The starting design was a 63-residue minibinder that laid its helix across a largely helical face of the target, with its strands making further contacts alongside. That target was the GST C-terminal domain of probable glutathione transferase omega-2 from Caenorhabditis briggsae.

Target sequence: DPYEKVQQKLLLERLAAVAPAFYAAAQAANNPEGRDEKYAALVKAFEDAEKLLTGDFFSGKAKPGFADYLIFPNYQRVFWLSHILPNSPFSSESFPGPNFPKLAKWYRTLDSIPEVAAASQPTEMGVGF

Starting binder: NPNEAPPDEYLELVIEYVEGGRRRTAIFEADSRNELLQIIIEFMKENWDKIRSMRVRRRRRPQ

The two are predicted to dock like this:
């Protein structure tokens, strides 16, 4: 379906903002005066993703689709590194936190898929920090 | 500072990644969370898509 394909591409472009926002936040994290702005931008990227998630999956269907599988590693990397951010804006218990209930469910669901766990090469970073 | 390692400890970062089809390991040491972040940022600038795992653990310094 050409229309569905274009919509998925536009969705992926919107969701891609998480990675550069995280890099900017991580670069600023050692500077207390500058990091609040970058942390807010990263939170905004998560808020935008939360709004874009209108069902259980970014596919818009009952199962994860192309967009879910392509973008998940970026959110996983943010999860890893969010554990070491000074004054992190995210919750380690229900990543990304209570202000992101849809993304939190989505993350747990994707993380629990055996094929994702085997293929994604996730880290055990930050758990004992 | 709760983000700093205790004076008698350091942070060990172990990154596994793939380069040229081969599995490789990079090991770094940091004395603080802030230093650890800088190391990770620098590594990720060129290796974002190559990383397969990262681990951080506290280690004791030899006496």
């Amino acid at each position: 379906d050409p229309y569905e394909k274009v919509q998925q591409k536009l969705l992926l472009e919107r969701l891609a903002a998480v990675a550069p926002a995280f890099y900017a936040a991580a670069q600023a994290a050692n500077n207390p005066e500058g990091r609040d702005e970058k942390y807010a931008a990263l939170v905004k990227a998560f808020e935008d993703a939360e709004k874009l998630l209108t069902g259980d999956f970014f596919s818009g269907k009952a199962k994860p689709g192309f967009a879910d599988y392509l973008i998940f590693p970026n959110y996983q990397r943010v999860f890893w590194l969010s554990h070491i951010l000074p004054n992190s804006p995210f919750s380690s218990e229900s990543f990304p936190g209570p202000n992101f209930p849809k993304l939190a469910k989505w993350y747990r669901t994707l993380d629990s898929i055996p094929e994702v766990a085997a293929a994604s090469q996730p880290t055990e970073m930050g758990v004992g920090f | 500072n709760p983000n700093e390692a205790p004076p008698d400890e350091y942070l060990e970062l172990v990154i596994e990644y793939v380069e040229g089809g081969r599995r490789r390991t990079a090991i770094f040491e940091a004395d603080s969370r802030n230093e650890l972040l800088q190391i990770i940022i620098e590594f990720m600038k060129e290796n974002w898509d190559k990383i397969r795992s990262m681990r951080v653990r506290r280690r004791r310094r030899p006496q």

Along the binder's helix, Leu36 and Leu37 rested on target Ile84, while Trp48 lay against target Tyr23, Asn74 and Arg77. Every structure and outcome here came from a computational prediction, not a laboratory measurement.

The first mutant combined I40V and I51T. Binder Ile40 had rested on target Leu81, and Ile51, in a loop, had a backbone hydrogen bond to target Arg77. Predicted binding improved greatly, and this became the working design. Thr51 kept the bond and added contact with target Trp80, while Val40 only grazed Leu81. The helix also gained contacts with target Ala26, perhaps because the smaller valine let it settle differently.

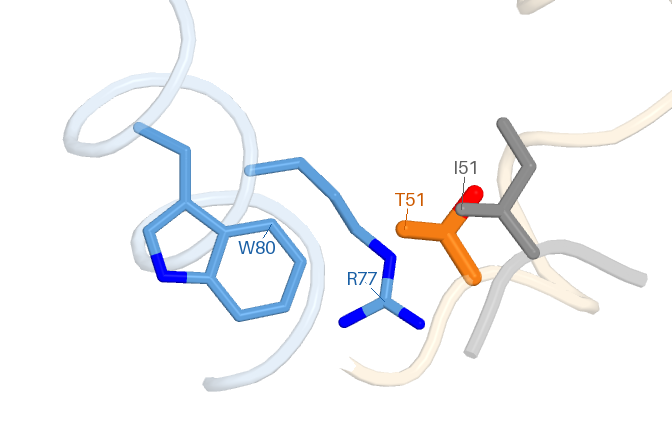
I51T is shown beside target Arg77 and Trp80, with the old side chain gray, the new one orange and target residues blue. These views use one predicted model apiece and draw its polar contacts as dashes; the discussion ignores those that don't recur across predictions.

Next came L37A and W48F. Binder Leu37 had nestled among target Ala26, Ile84 and Leu85, and Trp48 had hydrogen-bonded to target Asn74 amid extensive packing. When introduced, these mutations severely impaired predicted binding. No reliable pose emerged, plausibly because alanine offered less nonpolar surface and phenylalanine lacked the indole's size and hydrogen-bond donor.

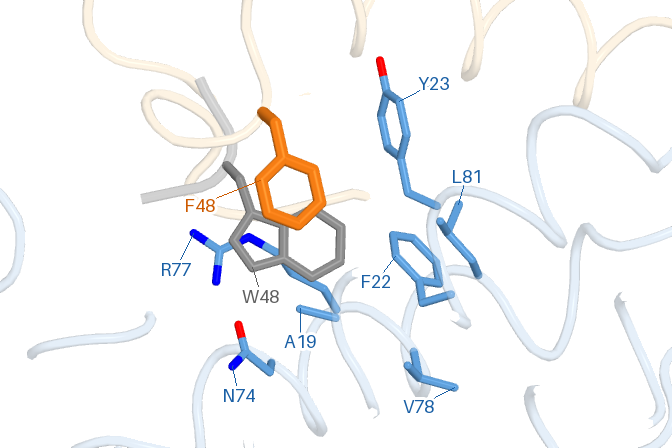
W48F is shown among target Tyr23, Asn74, Arg77 and Leu81.

R33A and R52M replaced two binder arginines. Arg33 had leaned on target Ile84 and Phe129, while strand residue Arg52 paired its backbone with target Gln121, close to the positive charge of target Arg77. What we saw was far looser predicted binding, with no dependable placement. Any relief of charge repulsion was apparently outweighed.

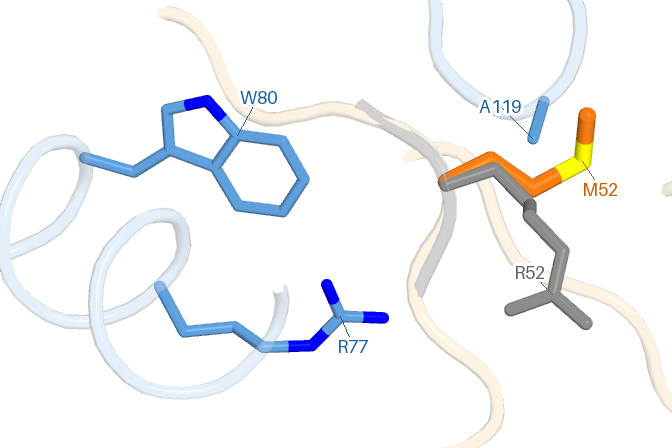
R52M is laid onto the earlier design's pose, near target Arg77, Trp80 and Ala119.

R33Q and R52L changed the same arginines, by target Ile84 and Arg77 respectively. With these, the modelled hold loosened. Gln33 only brushed target His83 and Ile84, and Leu52 skimmed target Trp80 and Ser120. Glutamine may have been too short to reproduce arginine's packing.

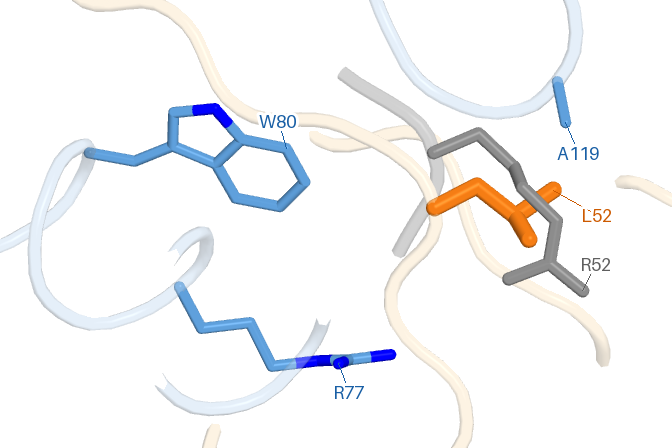
R52L is shown near target Arg77, Trp80 and Ala119.

N34F and K45F put aromatic rings on the helix. Binder Asn34 had hydrogen-bonded to target Asn30 and touched Pro86, while Lys45 had grazed target Tyr23 and Gln27. Binding was predicted to be badly compromised. The binder could not be placed with confidence, perhaps because bulky rings suited these partly polar surroundings poorly.

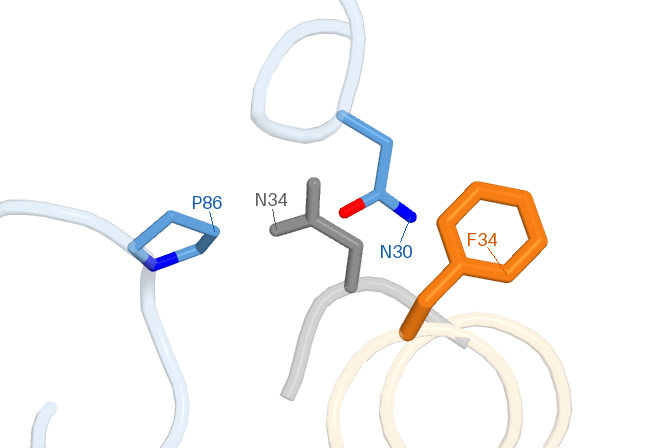
N34F is shown beside target Asn30 and Pro86.

R33A then appeared with R58Y. Binder Arg33 had covered target Ile84 and Phe129, and strand residue Arg58 had hydrogen-bonded to the backbone of target Gly128. The pair impaired computed binding. Ala33 retained only Ile84, and although Tyr58 reached Phe129, that apparently did not repay the lost packing and hydrogen bond.

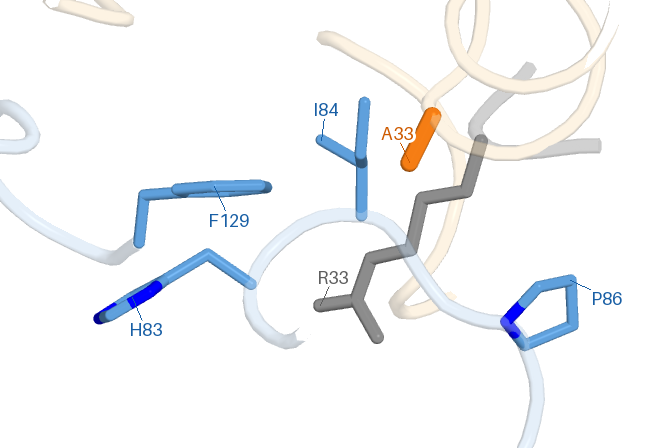
R33A is shown with target His83, Ile84, Pro86 and Phe129.

N34S and R58V altered the binder's hydrogen-bond partners for target Asn30 and Gly128. We saw looser predicted binding. Ser34 still bonded to Asn30, but Val58 made no lasting contact, and binder Met44 left target Leu81. Valine's inability to replace the arginine's hydrogen bond may have contributed.

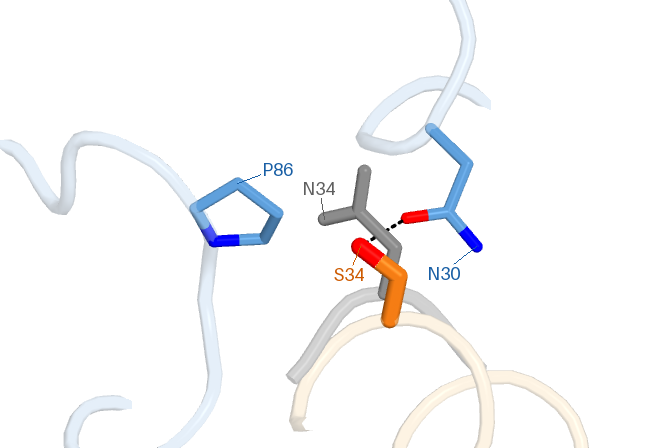
N34S is shown beside target Asn30 and Pro86.

Another mutant joined N34S to Q38D. Binder Asn34 had bonded to target Asn30, and Gln38 to the backbone of target Ala26. The computed hold loosened. Both new side chains bonded to Asn30, while binder Leu37 lost Ala26, and Met44 and Trp48 lost target Leu81. The shorter aspartate may have gained its new partner at the expense of helix packing.

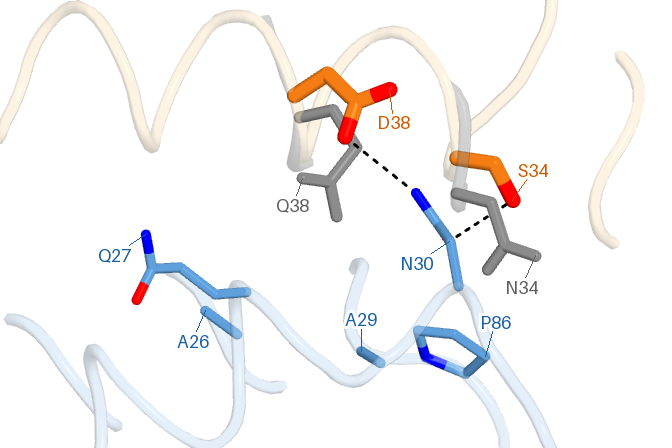
N34S and Q38D are shown near target Ala26, Asn30 and Pro86.

A5S and D49E changed binder Ala5, a loop residue without steady target contact, and Asp49, which had brushed target Arg77. Binding was expected to suffer. Ser5 stayed uninvolved and Glu49 made a backbone hydrogen bond to Arg77, but binder Asn34 lost its bond to target Asn30, and Leu36 left target Ile84. The local contacts did not explain those distant losses.

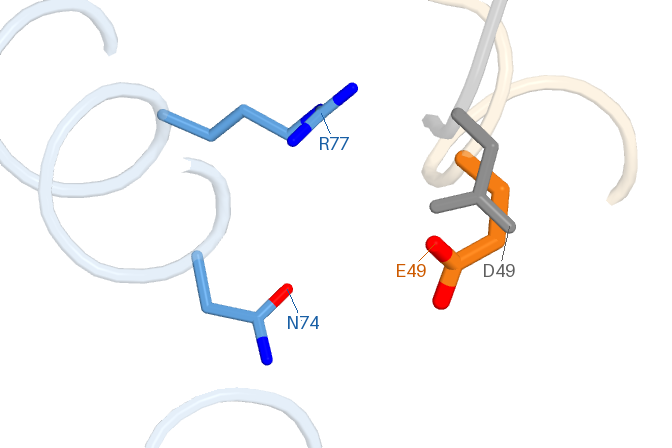
D49E is shown beside target Asn74 and Arg77.

N3S and L13W involved binder residues at the fringe: loop residue Asn3 had grazed target Pro86, and strand residue Leu13 target Ile84. Together they sharply impaired predicted binding, leaving no trustworthy pose. Tryptophan might have crowded the space between strand and helix, though such light contacts offered little evidence.

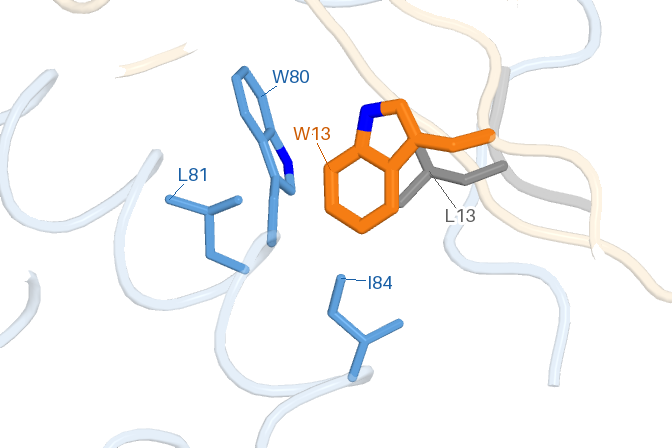
L13W is shown near target Trp80, Leu81 and Ile84.

K45R and R58Q replaced binder Lys45, lightly against target Tyr23 and Gln27, and Arg58, bonded to target Gly128. What we saw was weaker modelled binding and a shifted pose. Arg45 merely skimmed Tyr23, and Gln58 found no steady partner. Losing the long arginine's reach to Gly128 was again a plausible cost.

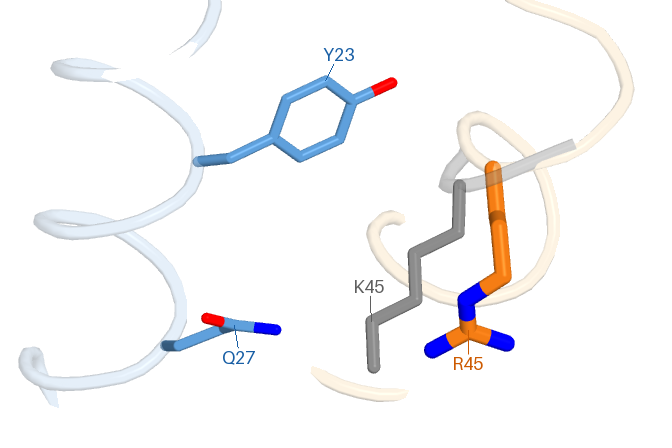
K45R is shown beside target Tyr23 and Gln27.

E19V came with I41M. Binder Glu19, on a strand, had no lasting target contact, while Ile41 on the helix had rested on target Ala26 and Gln27. The predicted hold tightened, and this became the working design. Val19 remained uninvolved, but Met41 reached target Phe22, Tyr23, Ala26 and Leu81. Its flexible, unbranched chain probably fitted this hydrophobic patch better, although it was not tested alone.

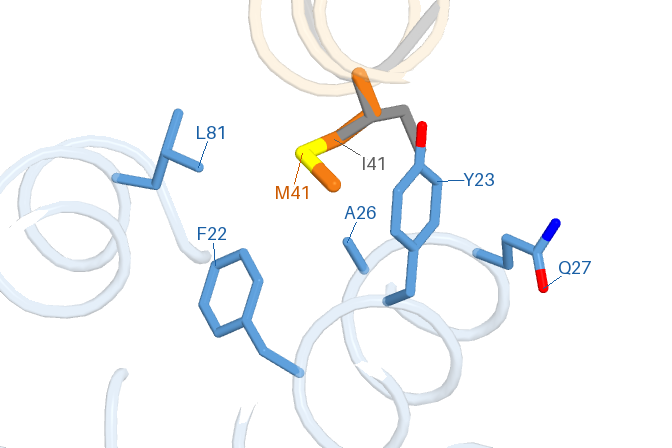
I41M is shown among target Phe22, Tyr23, Ala26, Gln27 and Leu81.

R33M and W48D changed both ends of the helix. Binder Arg33 had lain on target Ile84 and Phe129, and Trp48 on target Ala19, Arg77 and Leu81, with a hydrogen bond to Asn74. Predicted binding was severely compromised, and no reliable pose remained. A small, charged aspartate was probably a poor substitute for a broad ring, even near an arginine.

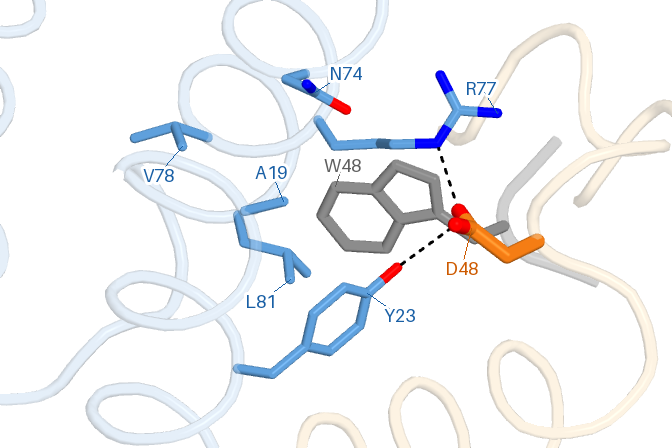
W48D is shown among target Ala19, Asn74, Arg77 and Leu81.

Q38V and M41I put branched residues where binder Gln38 had bonded to the backbone of target Ala26 and Met41 had filled the patch by target Phe22. They greatly impaired computed binding. The pose shifted, Val38 scarcely met target Asn30, and Ile41 fell back to target Ala26 and Gln27. Losing both the hydrogen bond and methionine's reach likely mattered.

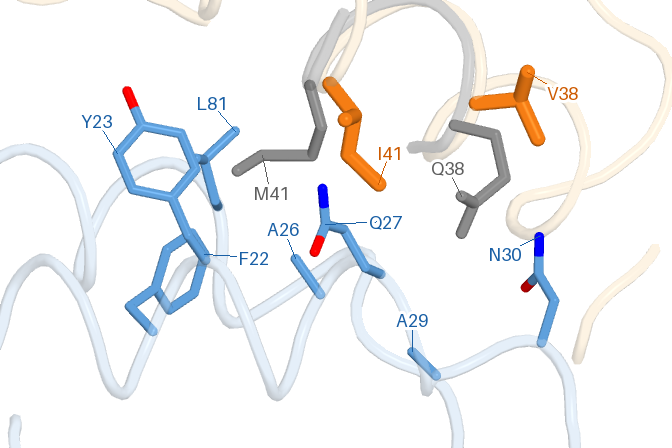
M41I and Q38V are shown near target Phe22, Ala26, Gln27 and Asn30.

N34S returned alongside K50R. Binder Asn34 had bonded to target Asn30 and touched Pro86, whereas Lys50 had no steady partner. We saw tighter predicted binding, and both mutations entered the working design. Ser34 kept the hydrogen bond, and Arg50 made no lasting contact, so the contacts did not explain the gain. Serine had appeared in two poorer mutants, suggesting that accompanying changes mattered.

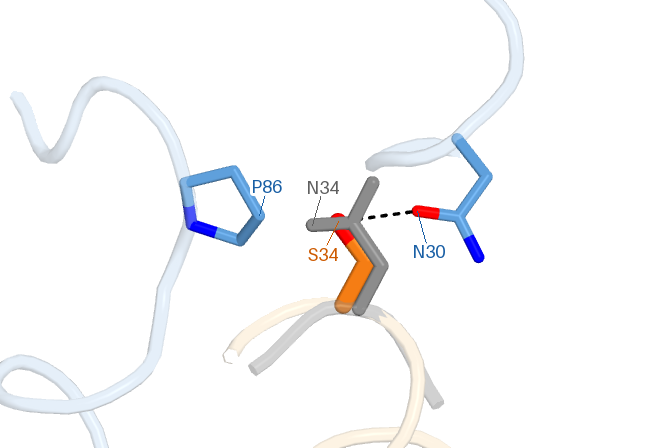
N34S is shown with target Asn30 and Pro86.

L37I and M41W reshaped the middle of the helix, where binder Leu37 had met target Ala26, Ile84 and Leu85, and Met41 had reached target Phe22, Tyr23 and Leu81. The modelled hold loosened drastically, with no convincing placement. This closely fitted surface may not have accommodated different branching, a large ring, or both.

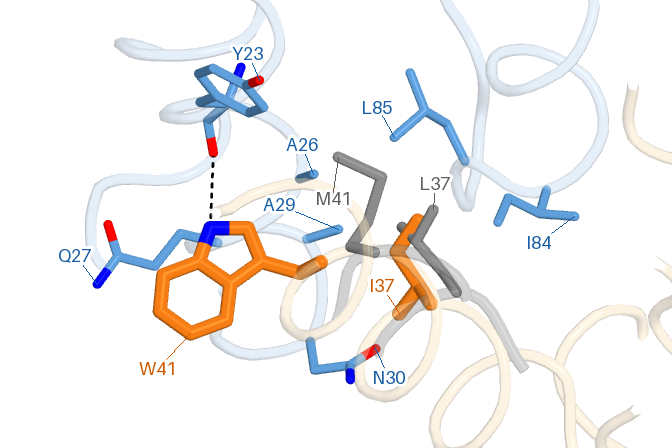
L37I and M41W are shown near target Tyr23, Ala26, Ile84 and Leu85.

The best design overall therefore carried E19V, N34S, I40V, I41M, K50R and I51T. Its interface was confidently modelled, and it was predicted to bind far better than the start.

Final binder: NPNEAPPDEYLELVIEYVVGGRRRTAIFEADSRSELLQIVMEFMKENWDRTRSMRVRRRRRPQ

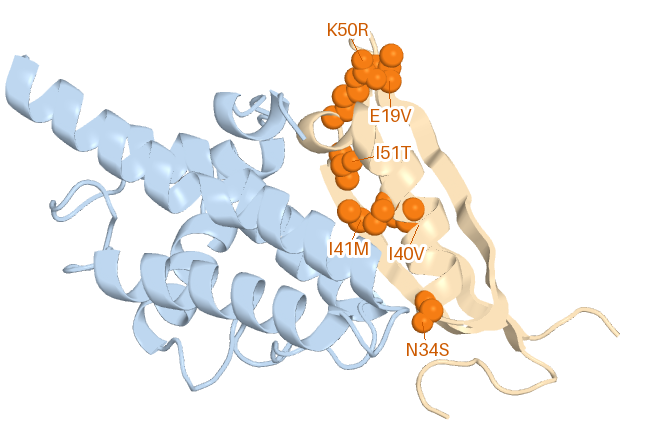
The whole final complex is shown with the target pale blue, the binder pale orange and side chains differing from the start as orange spheres.

So what did this target want? The predictions favored a fitted hydrophobic stripe on the binder's helix: Leu36, Leu37 and a small Val40 around target Ile84, a flexible Met41 reaching target Phe22 and Tyr23, and Met44 on target Leu81. They favored Trp48 for broad packing and a hydrogen bond to target Asn74, with binder Thr51 and Met54 against target Trp80.

At the edges, they favored a long Arg33 by target His83 and Ile84, and a small polar residue at binder position 34 for target Asn30. Mutants replacing binder Gln38, Arg52 or Arg58 all fared worse, although those residues were not among the final design's main contacts. The predictions argued against shrinking Trp48, altering Leu37, or placing bulky aromatics at binder positions 13, 34, 41 or 45, with the caution that every mutation had been judged alongside another.